Engineer: The target is a DUF6188 family protein from Paenibacillus: MQRNTSNINFVSVIGQKVNEINRMYPILILDDGHLTIECPWRLRKGNRVIVGQPETKIEDKKDKAFLEFEEALVGNTIKDIIHYEDISDLSVAFDGDVYLDLFHDSSWYEGWQLQGPGSFFVVSTPGGGYSHWKED

The starting binder is a nanobody: QVQLQESGGGLVQAGGSLRLSCKASGITVSEAMSTWYRQAPGKERELVALIDFDGNSMTVDSVKGRFTISRDNVQNTVYLEMNNLKPEDTAVYYCNAGVLSERKLYWGQGTQVTVSS

Co-folded model of the target and the binder:
């Protein structure tokens, strides 16, 4: 079943490298920008789940979970981004057949924020909508 | 009209401290995600610190423990407190603010920080 994708132009973010990860939400720190994740997520290689957000909520598993997350993503490069406009799920493809899926799940909170080069800024808004700033 | 104005930069000896301010007008910083970036001559702009819509903050590893971002909602100002400064911190520092209701990302003009050895 095909989902509708938005018309957001992600060209300026494609090619960005993940320089470091802050575990707070987590936050991916890019060459020029960031992806802040305040919603459920999973990391895949192909169609196999490597690690997901639930593992980071379990005290004796969280360090290993974050290490797996960091090992797959730090130094990796964004190859594509798919934004599903129906509820603002986001799928970010990286080198090595690695994918990060974000699931907007809140009627009260933002789900994710993506800042890129220039004035690029996209936010998934409460309820599953989104706001984006176009390059001037 | 929205404006972000940085101040507090200058020349300081290594090991010293500075506090940068990003005063906002035309928007409310409590409703924004705010970020400090820096750009050294001949280098790409790099993220230093951010404070999210909920007021939670982070700094990148290269300045962790030395820099702190904070927000004063009464003064409508975002701060970057910089301690134990090093020559490699020399750069122009820029703040930005992203406001959902405005659908815009606003940038300041930058303030120069120069750390002498």

How does it sit?

Analyst: It lies across the target's strands and nearby loops. With sequential rather than antibody numbering, its framework Leu47 and CDR2 Met58 cover a patch around target Ile29. CDR2 Phe53 and CDR3 Leu100 meet target Glu110 and Val123, while CDR1 Met33 and CDR3 Leu105 touch target Phe121. These structures, and every verdict on binding, are computed rather than measured.

Engineer: Does M33K+F53I+M58F+L100T reduce the binder's predicted affinity for the target?

Analyst: Yes, predicted affinity falls sharply. All four positions touched the target, with Met58 lying against target Asn22, Met24, Ile27 and Ile29. A rigid ring may fit there less well than flexible methionine, but the variant has no reliable pose, and no edit can be singled out.

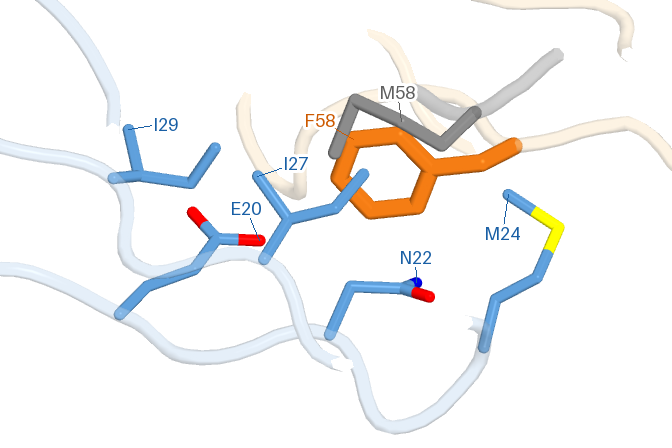
M58F near target Asn22, Met24, Ile27 and Ile29, with the old side chain gray, the new one orange and target residues blue. Here and below, any dashes link polar atoms that lie close in one sampled model; a bond that most other predictions lack is treated as absent in the text.

Engineer: Would F53R+K104R be expected to bind less well than the running best?

Analyst: No, better binding is expected. Phe53 rested against target Glu110, Gln113 and Val123, whereas Arg53 forms a salt bridge with Glu110. In CDR3, Arg104 touches target Trp133 as lysine did. The new charge pair is the likelier cause, though the edits came together and contacts shift elsewhere. Both carry forward.

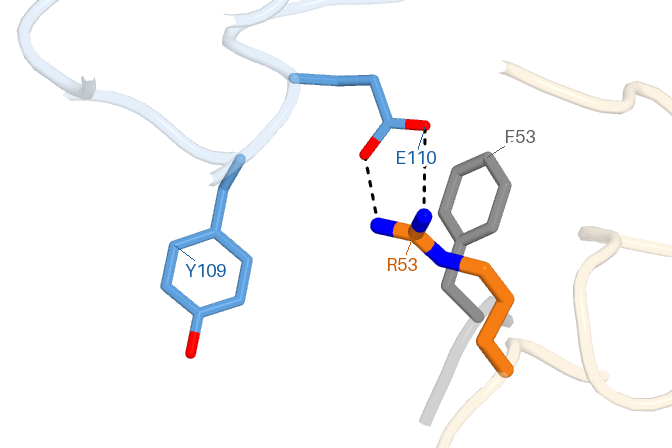
F53R beside target Tyr109 and Glu110.

Engineer: Would L100N+L105K hurt the binder's grip?

Analyst: Yes, it is predicted to weaken binding greatly. In CDR3, Leu100 touched target Glu110, and Leu105 lay against target Gln115, Phe121 and Trp133. The variant cannot be placed confidently, but polar or charged replacements plausibly sacrifice packing, particularly beside those aromatic rings.

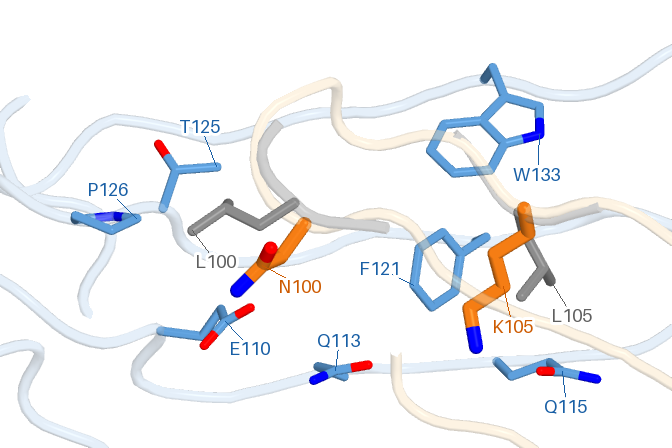
L100N+L105K with target Glu110, Gln115, Phe121 and Trp133.

Engineer: Should N96L+L105I be considered a downgrade from the running best?

Analyst: Yes, a large predicted downgrade. CDR3 Asn96 only grazed target Gln115, but leucine removes its side chain's ability to hydrogen bond. Isoleucine at 105 changes the shape offered to target Phe121 and Trp133. Without a dependable pose, either could be responsible.

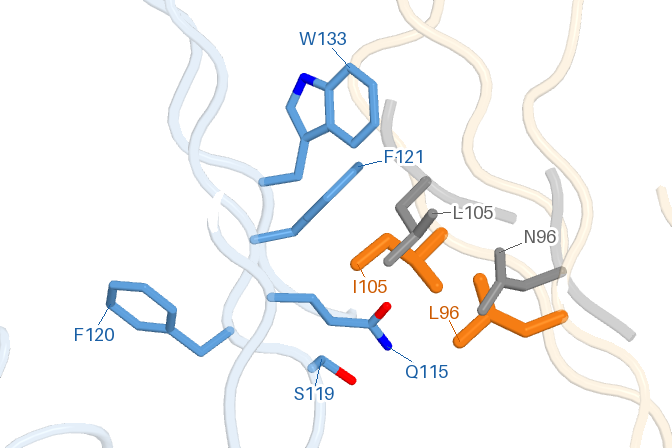
N96L+L105I near target Gln115, Phe121 and Trp133.

Engineer: If L100D+L105I were made, would you call the result a stronger or weaker binder?

Analyst: Weaker, as modelled. Asp100 still touches target Glu110, but now puts two negative charges together, which probably contributes to the predicted loss. Ile105 keeps target Gln115 and Phe121 and loses Trp133. Since Ile105 permits a pose here, N96L may have contributed to the previous trial's larger loss.

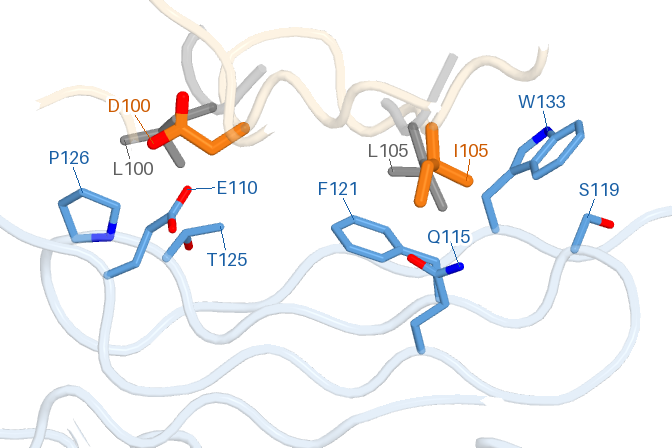
L100D+L105I with target Glu110, Gln115, Phe121 and Trp133.

Engineer: Does M33G+R53I+M58F+L100T reduce predicted affinity?

Analyst: Yes, computed affinity drops steeply. Isoleucine cannot keep Arg53's salt bridge to target Glu110, and glycine removes the side chain that touched target Gln113. M58F and L100T recur from the first trial. No trustworthy pose emerges to help separate these effects.

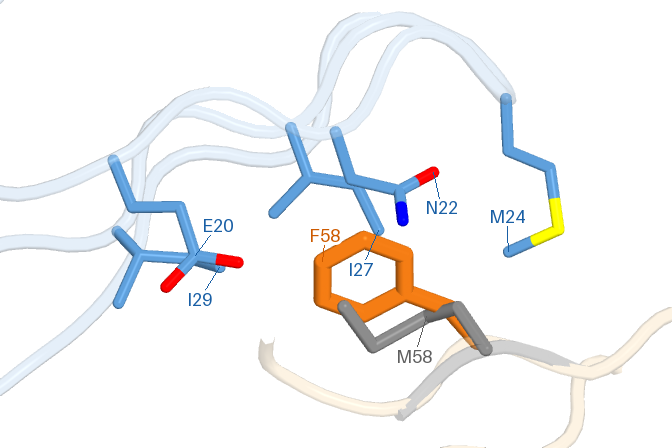
M58F among target Asn22, Met24, Ile27 and Ile29.

Engineer: Would L50I+S57R be expected to bind less well than the running best?

Analyst: Yes, weaker binding is predicted. In CDR2, Leu50 lightly brushed several target residues, including Tyr25 and His34, and Ile50 settles against His34. Arg57, like serine, hardly reaches target Met24. Binder Asp52 loses its packing against target Tyr25, while binder Asn96 gains a hydrogen bond to target Gln115. These mixed changes don't clearly explain the loss.

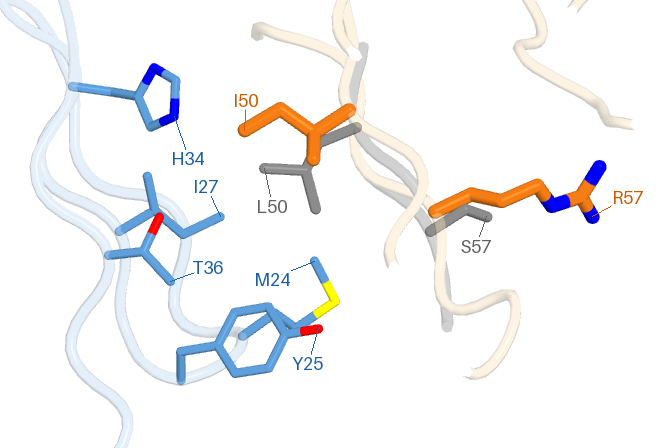
L50I+S57R near target Met24, Tyr25 and His34.

Engineer: Would M33I+S34M+G98L+L105V hurt the binder's grip?

Analyst: No, it is expected to improve it. CDR3 Gly98 had no stable contact, and Leu98 now rests on target Phe121. The smaller Val105 leaves target Gln115, Phe121 and Trp133 for Ser119. In CDR1, Ile33 only skims target Gln113, and position 34 still makes no lasting contact.

Leu98 may take over covering the aromatic ring, a job that suits leucine, although no edit is isolated. Binder Asn56 also gains a hydrogen bond to target Tyr25. All four edits join the running best.

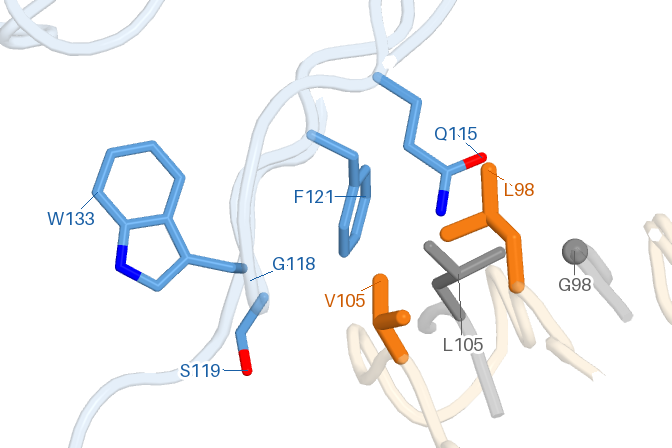
G98L+L105V with target Gln115, Ser119, Phe121 and Trp133.

Engineer: Should R103T+R104K be considered a downgrade?

Analyst: No, the prediction is essentially a lateral move. CDR3 Arg103 hydrogen bonded to the backbone of target His132 and Lys134, and Arg104 had come to form a salt bridge with target Asp136. Thr103 instead hydrogen bonds to target Ser131 and touches Phe121 and His132, while Lys104 lies against target Trp133. The new contacts seem to offset the old, and the running best stays.

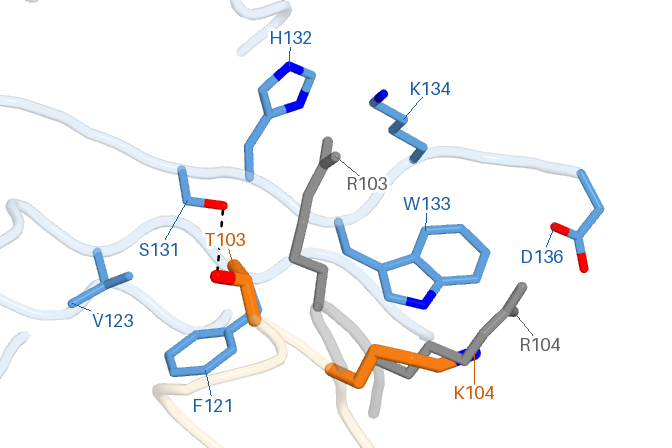
R103T+R104K beside target Ser131, His132, Trp133, Lys134 and Asp136.

Engineer: With R104K+V105T, would you call the binder stronger or weaker?

Analyst: Much weaker, by prediction. Lys104 keeps the salt bridge to target Asp136, and Thr105 touches target Phe121 where valine touched Ser119. A hydroxyl against that nonpolar ring may be unfavorable, and R104K was tolerated alongside R103T, so suspicion falls on V105T. Still, the contacts don't explain so large a drop.

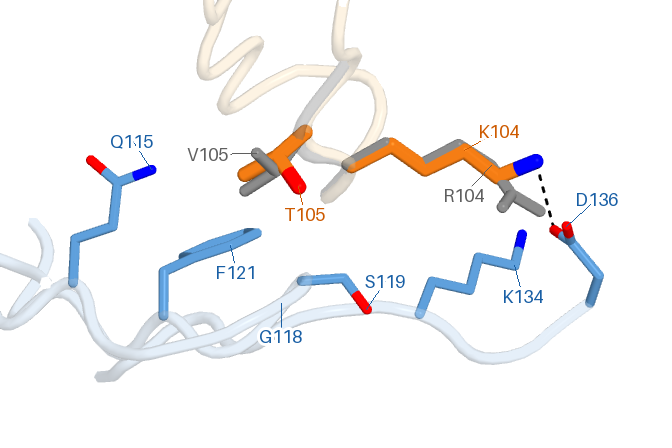
R104K+V105T near target Ser119, Phe121 and Asp136.

Engineer: Does M34S+M58F+L100T+R104K reduce predicted affinity?

Analyst: Yes, modelled affinity decreases greatly. Met58 covered target Asn22, Met24 and Ile29, and Leu100 covered target Phe121 and Val123, a greasy surface that threonine should suit less well. Once again a variant containing M58F+L100T has no reliable pose, though neither edit appears without the other.

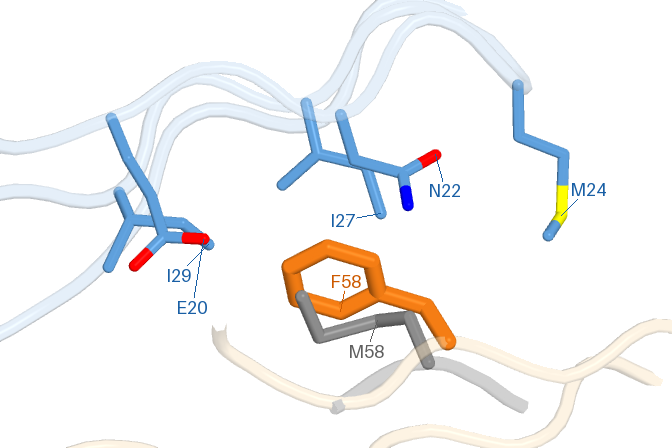
M58F beside target Asn22, Met24 and Ile29.

Engineer: Would S57L+R103S be expected to bind less well than the running best?

Analyst: Yes, far weaker binding is expected. Ser57 scarcely touched target Met24, whereas Arg103 held target His132 and Lys134. Losing that hold could matter, but threonine at 103 was tolerated alongside R104K, so arginine doesn't look essential. Serine may lack threonine's packing, or Leu57 may disturb CDR2. There is no credible pose to consult.

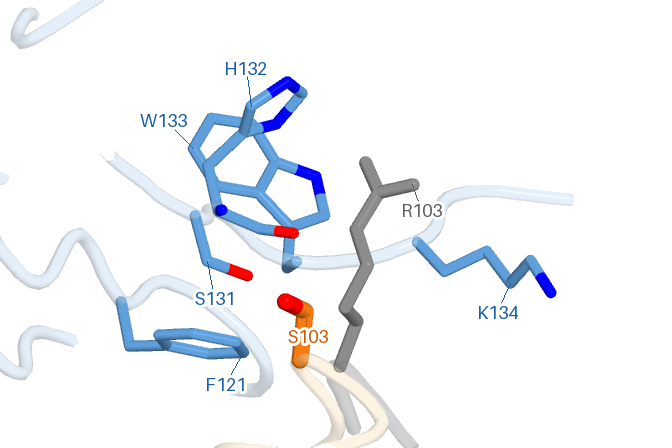
R103S with target Ser131, His132 and Lys134.

Engineer: Would R53V+L98V+L100V+V105W hurt the binder's grip?

Analyst: Yes, it is predicted to weaken binding severely. Val53 cannot pair with target Glu110's charge, both leucines on target Phe121 are shortened, and bulky tryptophan replaces the valine beside target Ser119. Lost contacts and crowding are both plausible, but the variant's placement is too uncertain to say.

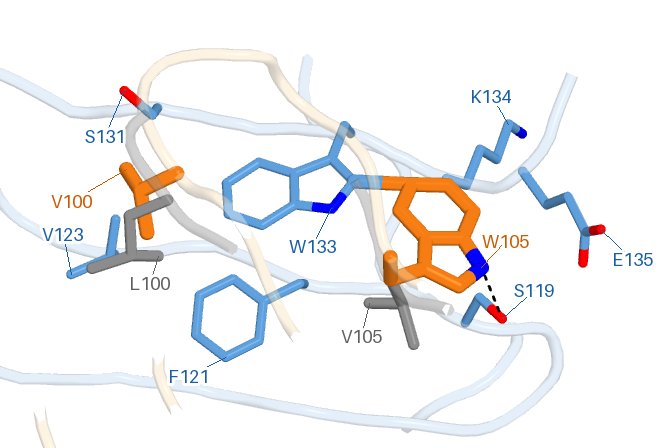
L100V+V105W near target Ser119, Phe121 and Val123.

Engineer: Should L98G+E102W+R103N+V105Q be considered a downgrade?

Analyst: Yes, a major computed downgrade. Glycine removes Leu98's cover of target Phe121. The other CDR3 edits replace Arg103 at target His132 and Lys134, Val105 at target Ser119, and Glu102, which only brushed target Lys134. The loop may lose both packing and shape, though no firm pose shows this.

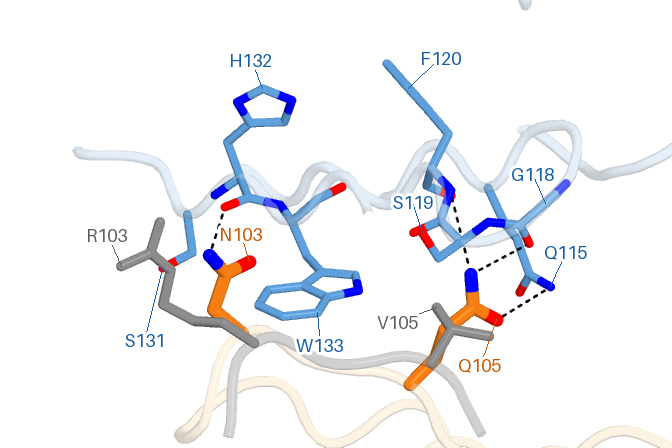
R103N+V105Q with target Ser119, Ser131, His132 and Trp133.

Engineer: If R53T+M58I were made, would the binder be stronger or weaker?

Analyst: Far weaker, the prediction says. Threonine gives up Arg53's salt bridge to target Glu110, and branched isoleucine may not follow methionine's path across target Asn22, Met24 and Ile29. With two CDR2 contacts changed and no convincing pose, the cost cannot be divided between them.

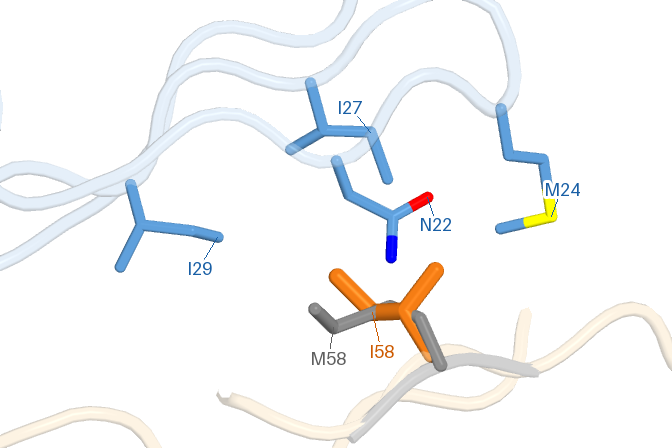
M58I among target Asn22, Met24, Ile27 and Ile29.

Engineer: Which design is best overall?

Analyst: The one carrying M33I+S34M+F53R+G98L+K104R+L105V: QVQLQESGGGLVQAGGSLRLSCKASGITVSEAIMTWYRQAPGKERELVALIDRDGNSMTVDSVKGRFTISRDNVQNTVYLEMNNLKPEDTAVYYCNALVLSERRVYWGQGTQVTVSS

It is predicted to bind far better than the start, with moderate confidence in the modelled interface.

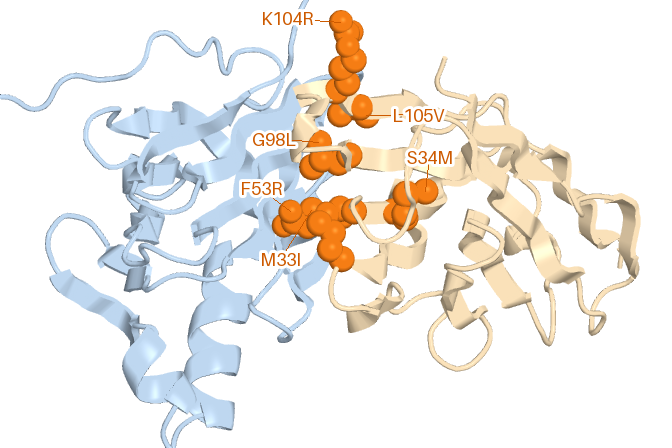
The whole final complex, with the target pale blue, the binder pale orange and side chains that differ from the start as orange spheres.

Engineer: What does this target want from a binder?

Analyst: The predictions favor nonpolar cover for its strands and positive partners for two acidic loop residues, though every trial combined edits, so individual roles are inferred. In CDR3, that means leucines at 98 and 100 over target Phe121, with Leu100 also reaching Val123, and a small nonpolar valine at 105 beside target Ser119. Arginines at 53 and 104 pair with target Glu110 and Asp136, respectively.

Binder Leu47 and flexible Met58 cover the patch around target Ile29. Polar binder residues supply hydrogen bonds: Asp52 and Asn56 to target Tyr25, and Asn96 to target Gln115. Position 103 can engage the stretch around target His132 as arginine or, alongside Lys104, as threonine.

The predictions disfavor combinations that put an acid near target Glu110, make binder position 100 or 105 polar, shrink Leu98, remove Arg53's charge, enlarge Ser57, or replace Met58 with a ring or a branched side chain.